The target is an RES domain-containing protein from Burkholderiaceae.

Target sequence: MNAGSRPSCKQSHPFLPLPLMKTRHSYHDAELVGCAYSRTDSTLLLSFECADGAVPKLLFSGVSAVRINDFCQQNVVSRLLISTSHAFASDEIRTYVNWANSQHDYRAAMTDEKAQTIDAAIAAKKSILFVLEPSVGAEVVAVCHGVQEID

Starting minibinder sequence: GIPEMIVELHRLKGIFDEAEAVYRASARNKGSSPERLGATRERFKVTRKAHSHQVYQLRKALAQ

Backbone model:
Amino acid sequence: MNAGSRPSCKQSHPFLPLPLMKTRHSYHDAELVGCAYSRTDSTLLLSFECADGAVPKLLFSGVSAVRINDFCQQNVVSRLLISTSHAFASDEIRTYVNWANSQHDYRAAMTDEKAQTIDAAIAAKKSILFVLEPSVGAEVVAVCHGVQEID
Amino acid sequence: GIPEMIVELHRLKGIFDEAEAVYRASARNKGSSPERLGATRERFKVTRKAHSHQVYQLRKALAQ
């Protein structure tokens, strides 16, 4: 995917519309130590402790779906996948979003029309799909408008 | 020890790769029942997590 608009013509910054989560820390082997969901604000805050001692947080805004499974006393990240930098297949998107909206562990019926709408929103970067794959403990799936790393 | 952990890592990788292939084939098949799709997805997630856990344990052992 293109880097969105790269105003190569004006470096003005600010840091672009990039919600990026790309990159300031490798979250591989980081420990997820806290989760806070606010329904009123439609926000999710994930708190981490990285191997290098950093304690970053990820703040998700415009959260429309979230599911966290198997949060334990220790939760170790294998990798973080974000639709702005990772190409999810369409069947993965449908499956993750369905799971995040379900109270059960099998695929809930989602109409093809709804699935197509979600695919289009992710492709247009109007929605972001976030997945935390665990080595230990918690799996997290979230659909949101934005995600930013904060200290 | 380390050699035994490496053998186990390869074994878990094989199981994970097979479970992934089964799940993705089921996901592409529009005739798959919700129950079958759910079961293959759960096995894929469980085996992926087991493999990732072994990688993590091996890396901890190598760091000592």

All structures and binding effects described here are computed predictions, not measurements.

## Step 1: K49→Y + H53→E

With K49→Y + H53→E in its second helix, the design is expected to be a weaker binder than the start. Binder K49 forms a salt bridge with target D70, lies against P134, V136 and G137, and hydrogen-bonds to the G137 backbone. Binder H53 also rests on target V136. The variant cannot be placed reliably on the target, and the effects of the replacements cannot be separated. The start remains the parent sequence, the best design so far.

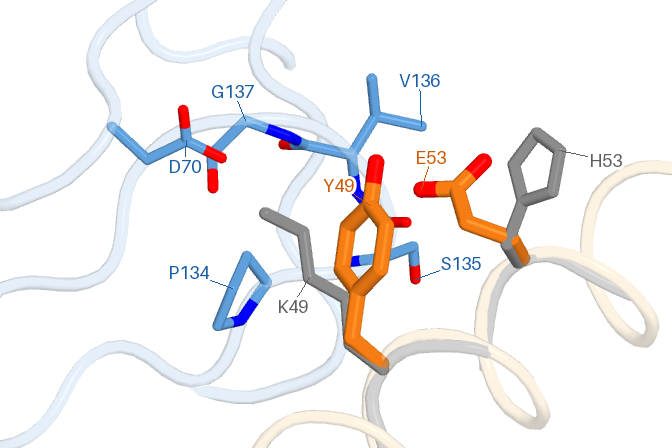
K49→Y + H53→E, overlaid on the parent pose near target D70 and P134 to G137, with old side chains gray, new ones orange and target residues blue. Only one of the repeated predictions is pictured each time, with dashes for its possible hydrogen bonds; a bond that most other predictions lack is treated as absent in the text.

## Step 2: R24→H

R24→H, in the first helix, is expected to give a weaker binder. The binder's arginine only grazes target E92, and the histidine variant has no dependable docked structure, so the contacts do not explain the loss. The replacement is dropped.

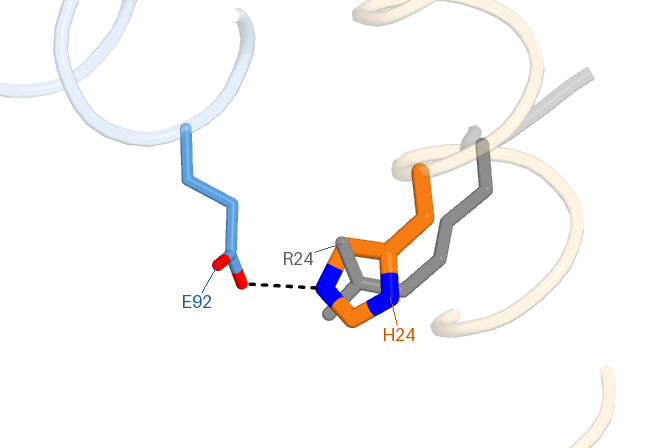
R24→H beside target E92.

## Step 3: R48→D

The second-helix variant R48→D is expected to be a weaker binder and is set aside. Binder R48 lies against target E133 and forms a salt bridge with it. Aspartate is shorter and negatively charged, so loss of that pairing is a likely cause, although the variant's position on the target is uncertain.

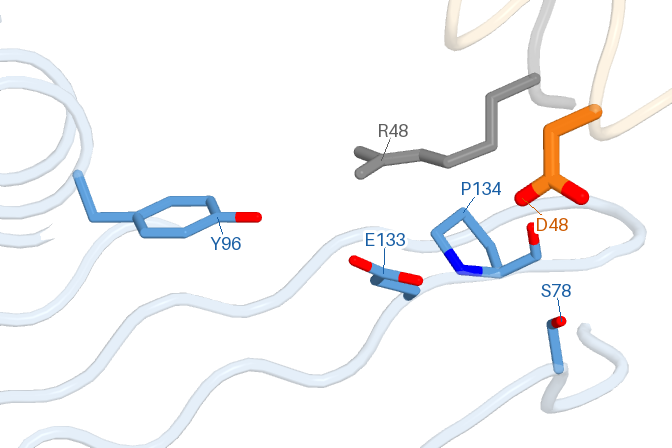
R48→D with target S78, Y96, E133 and P134.

## Step 4: R41→F

After R41→F, in the second helix, the design is expected to be a much stronger binder. Arginine rests only on target T95, whereas phenylalanine also reaches Y96 and W99. A nonpolar ring probably suits this aromatic patch better than a charged group does. The first helix gains contacts too: binder Y23 settles against target T95, and binder R24 forms a salt bridge with target D91 and leans on E92. This variant becomes the parent sequence.

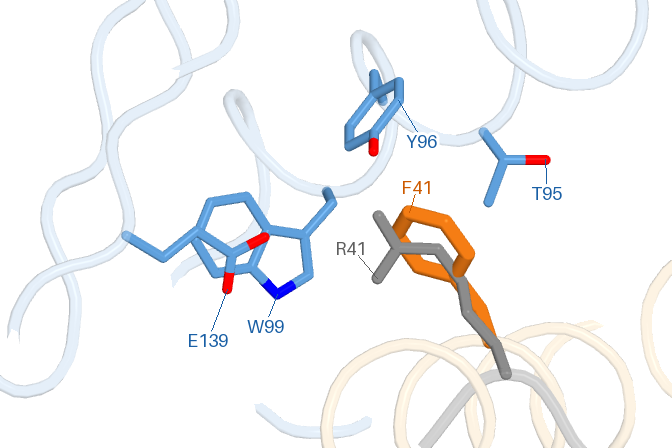
R41→F with target T95, Y96 and W99.

## Step 5: R48→V

A much weaker binder is expected from R48→V. In the parent sequence, binder R48 hydrogen-bonds to target Y96 as well as pairing with E133. Valine, short and nonpolar, can do neither and hardly reaches the glutamate. A new contact between binder H53 and target S135 apparently does not compensate, and the arginine stays.

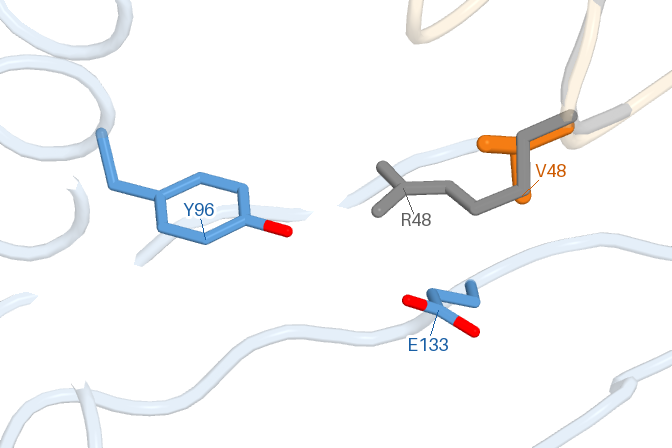
R48→V beside target Y96 and E133.

## Step 6: S52→A + V55→D

S52→A + V55→D, both in the second helix, is expected to make a stronger binder. Alanine sits against target S135 as serine does, and binder position 55 has no persistent target contact before or after. Elsewhere, binder E35 gains a salt bridge with target R107, while binder R59 loses its packing against target H28 but keeps the hydrogen bond. Alanine's preference for helices may help, but neither replacement is tested alone. Both are carried forward.

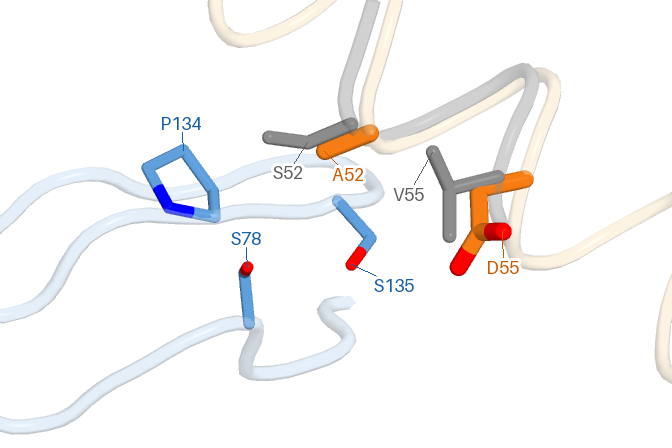
S52→A + V55→D with target S78, P134 and S135.

## Step 7: F41→L + K49→Y + R59→Y

The combination F41→L + K49→Y + R59→Y is expected to be a much weaker binder, and the parent sequence stands. Along its second helix, the binder gives up the ring that meets target T95, Y96 and W99, the lysine paired with target D70, and the arginine paired with target D29. No reliable complex emerges, so any of these losses could contribute.

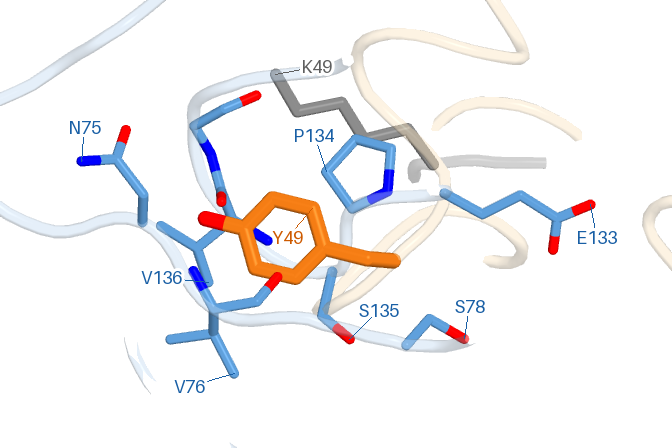
K49→Y, overlaid on the parent pose near target V76, S78 and E133 to G137.

## Step 8: R48→D

Applied to the current parent sequence, R48→D is again expected to yield a weaker binder. Here the model places the aspartate near target E133, putting like charges together in place of a salt bridge, and the hydrogen bond to target Y96 disappears. Binder E42 and K45 pick up contacts with target W99, while K45 stops packing against target E139. Since neutral valine also fares badly, the loss of arginine's interactions probably matters apart from any repulsion. Arginine is retained.

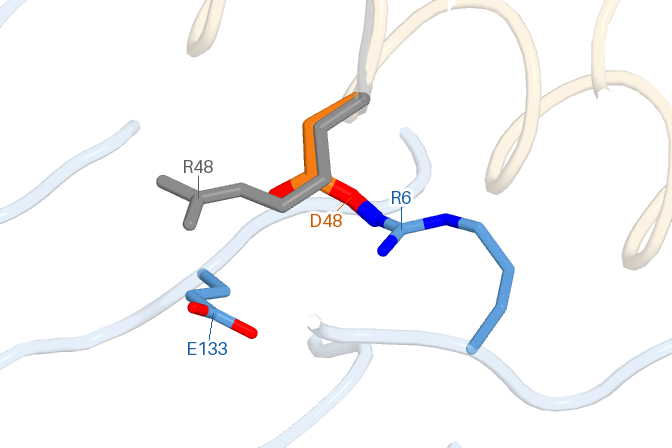
R48→D near target R6 and E133, with the parent binder overlaid on the variant's pose.

## Step 9: P34→V + K49→L + Y56→H

With P34→V + K49→L + Y56→H, all in the second helix, a much weaker binder is expected. Binder position 34 shifts its contact from target A109 to R107, and binder E35 loses its salt bridge to that arginine. Leucine at 49 touches target P134 and S135 but cannot reproduce lysine's polar bonds to D70 and G137. Histidine at 56 meets target V76 and S135, where tyrosine covers D29, V76 and V136. Each change is a plausible cost, and none is kept.

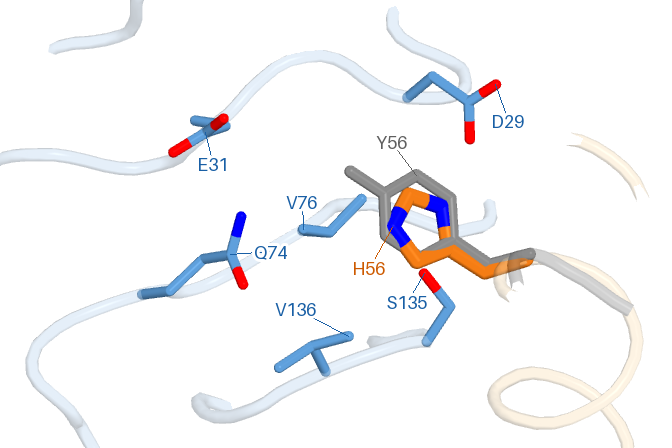
Y56→H with target D29, V76, S135 and V136.

## Step 10: R48→V + R59→L

R48→V + R59→L is expected to produce a much weaker binder and is not adopted. The new nonpolar side chains only brush target E133 and D29, respectively, and the arginines' salt bridges are lost along with their hydrogen bonds to target Y96 and H28. Because R48→V alone is very costly in step 5, the share due to binder position 59 is unclear.

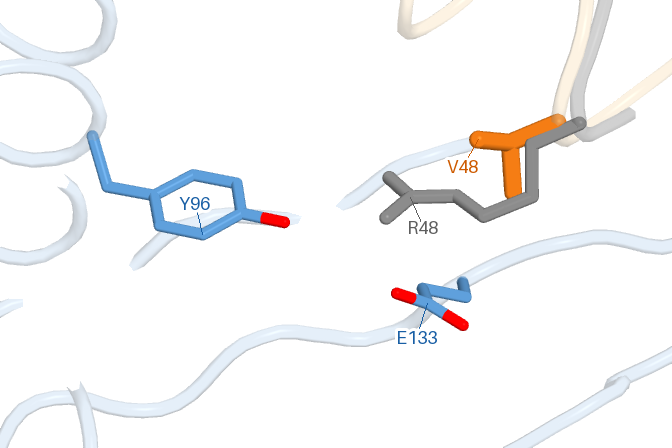
R48→V with target Y96 and E133.

## Step 11: E35→Q + R48→G + R59→H

The variant carrying E35→Q + R48→G + R59→H is expected to be a weaker binder. Binder Q35 trades the salt bridge with target R107 for a glancing contact with Y106. Binder G48 has no side chain to offer target E133 or Y96, and binder H59 scarcely reaches target H28 and D29. Lost charge pairing is the likely common cause, and the parent sequence is unchanged.

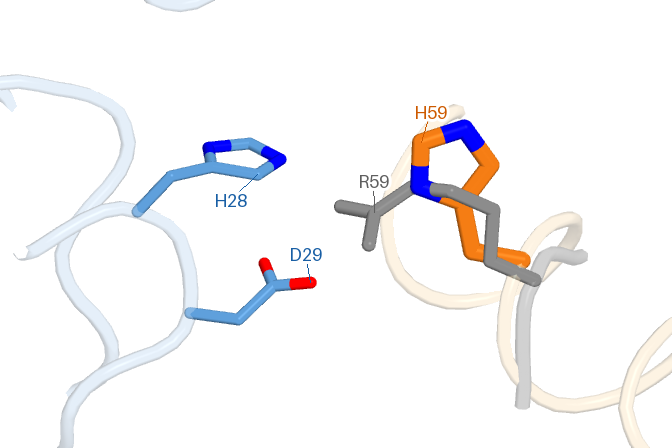
R59→H beside target H28 and D29.

## Step 12: Y23→G + Y56→H

Y23→G + Y56→H, one replacement in each helix, is expected to leave a much weaker binder. Binder Y23 lies on target T95 and hydrogen-bonds to it and to the D91 backbone. Glycine removes that side chain and may also loosen the helix, while histidine at 56 offers a smaller ring to target D29, V76 and V136. These explanations are tentative because the variant has no well-defined placement. Both tyrosines stay.

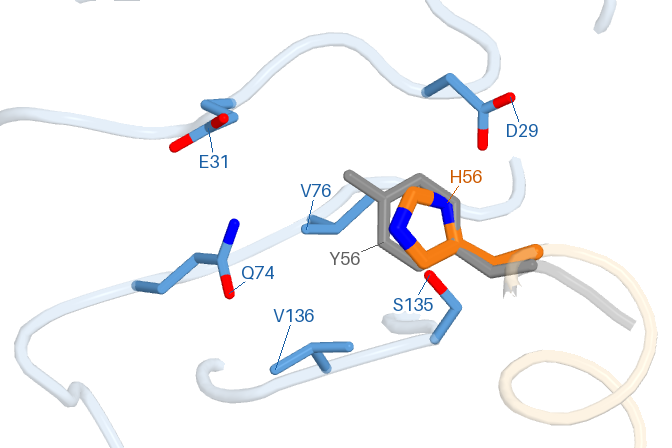
Y56→H near target D29, V76, S135 and V136.

## Step 13: Y56→V

On its own, Y56→V is expected to give a much weaker binder. Valine makes only marginal contact with target D29 and S135 and no longer covers V76 or V136. Binder H53 gains contact with target V136, but the salt bridge from binder E35 to target R107 is lost. The site appears to need tyrosine's reach and broad ring, beyond simple hydrophobicity, and the parent sequence keeps it.

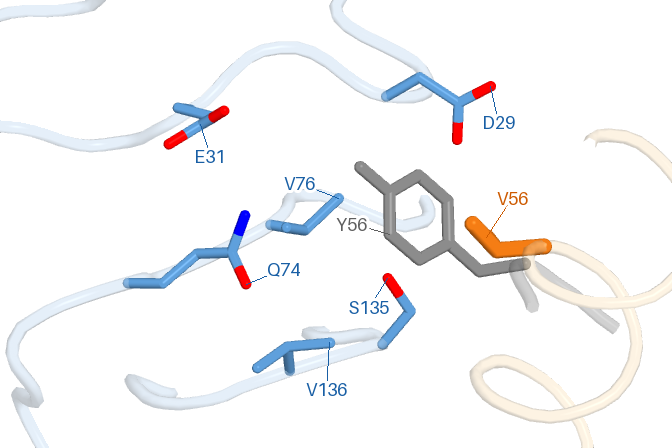
Y56→V with target D29, V76, S135 and V136.

## Step 14: R24→H + L37→V + F44→L

The design with R24→H + L37→V + F44→L is expected to be a stronger binder and becomes the parent sequence. Binder R24 forms salt bridges with target D91 and E92; histidine instead hydrogen-bonds to D91 and rests against E92. One helical turn away, binder R28 takes up a salt bridge with target D91. In the second helix, binder V37 just grazes target T95, and binder position 44 has no lasting target contact with either side chain.

R24→H alone is unfavorable in step 2, so its effect may depend on the surrounding sequence, or the accompanying replacements may outweigh it. No single change can be credited.

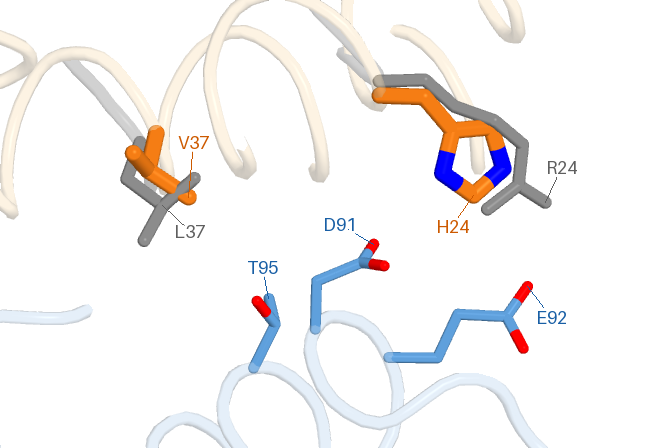
R24→H + L37→V with target D91, E92 and T95.

## Step 15: K45→E + R48→A

K45→E + R48→A is expected to result in a much weaker binder and is discarded. Binder K45 and R48, on neighboring turns of the second helix, pair with target E139 and E133, respectively. Reversing one charge and removing the other probably leaves a poor match for this acidic surface, though the modelled complex is too uncertain to show new contacts.

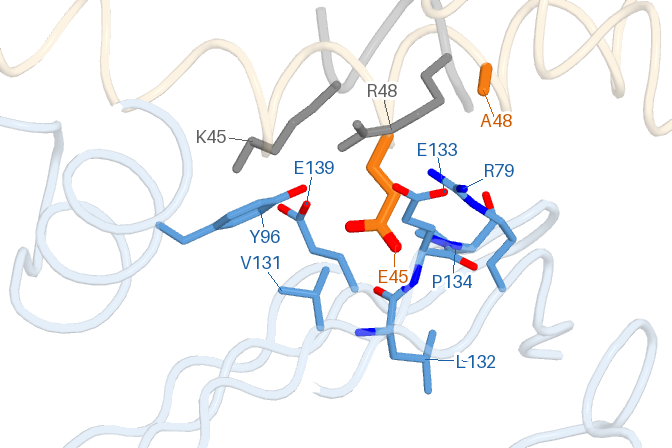
K45→E + R48→A, overlaid on the parent pose near target Y96, E133 and E139.

## Step 16: H24→F + E35→S + E42→Y

With H24→F + E35→S + E42→Y, the design is expected to be about as strong a binder as the parent sequence, which is retained. Binder F24 lies across target A89, D91 and E92, but binder positions 23 and 24 each lose hydrogen bonding to D91. Binder S35 lacks the salt bridge to target R107, and binder Y42 exchanges a hydrogen bond to target Y106 for a faint contact with D105. Added packing may offset these losses, or these polar contacts may contribute little.

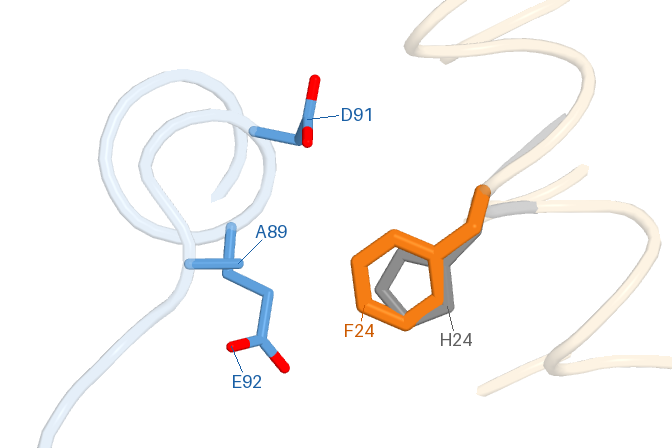
H24→F beside target A89, D91 and E92.

## Step 17: R28→Y + Y56→Q

R28→Y + Y56→Q is expected to make a much weaker binder. Tyrosine at binder position 28 loses the salt bridge with target D91 and finds no stable partner. Glutamine at 56 still touches target V76 and hydrogen-bonds to S135, but gives up packing against D29 and V136. This fits the apparent need for binder Y56, although the loss at 28 may contribute. Neither replacement is kept.

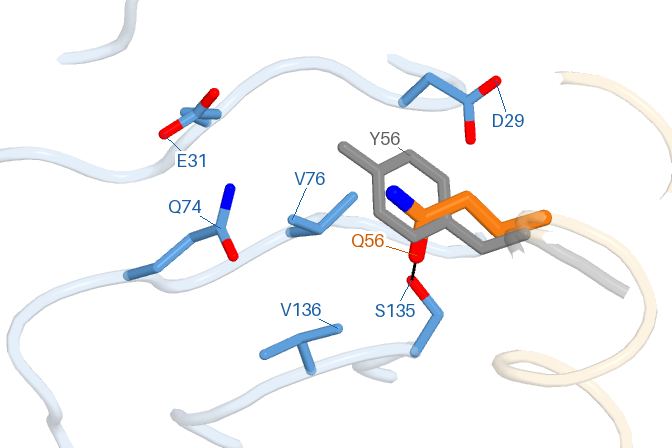
Y56→Q with target D29, V76, S135 and V136.

## Step 18: E35→L + K45→R + R48→I

For E35→L + K45→R + R48→I, the expectation is a much weaker binder, so the parent sequence stands. Binder position 45 keeps a positive charge suited to target E139, but nonpolar side chains at 35 and 48 cannot form salt bridges with target R107 and E133. Earlier steps make the loss of binder R48 the likeliest cause, though there is no trustworthy structure to support this.

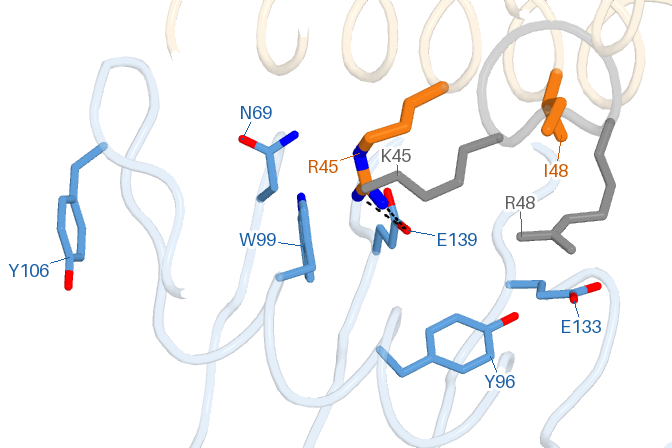
K45→R + R48→I with target Y96, W99, E133 and E139.

## The best design and what the target favors

The best design is the variant from step 14, which carries R24→H + L37→V + R41→F + F44→L + S52→A + V55→D. It is expected to be a much stronger binder than the start, and its interface is predicted with confidence.

Final sequence: GIPEMIVELHRLKGIFDEAEAVYHASARNKGSSPERVGATFERLKVTRKAHAHQDYQLRKALAQ

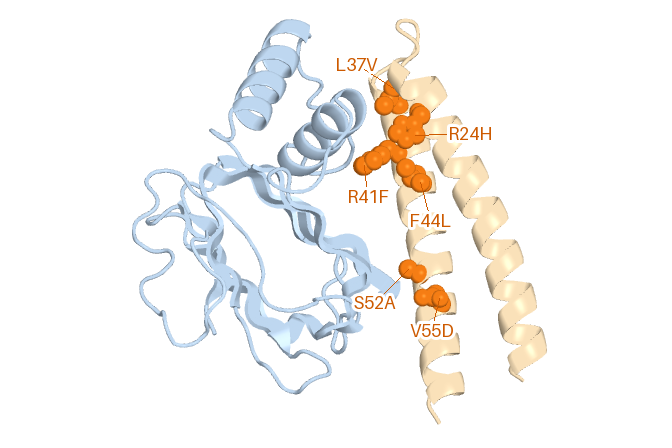
The whole final complex, with the target pale blue, the binder pale orange and side chains that differ from the start as orange spheres.

The predictions favor a second helix that combines aromatic packing with long, positively charged side chains. Single replacements give the clearest support to binder F41, which in the final design meets target T95, Y96 and Y106; binder R48, which engages target E133 and Y96; and binder Y56, which covers target D29, V76 and V136. Binder K45, K49 and R59 pair with target E139, D70 and D29, respectively, and appear worth keeping, though they are changed only in combinations. A small residue at binder position 52 fits against target S135. On the first helix, binder Y23, H24 and R28 supply packing and polar bonds around target D91, E92 and T95.

Binder positions 24, 35 and 42 seem to allow some variation. The predictions disfavor shorter or acidic side chains at 48, smaller substitutes for tyrosine at 56, and combinations that strip the second helix of the positive charges facing the target's acidic residues.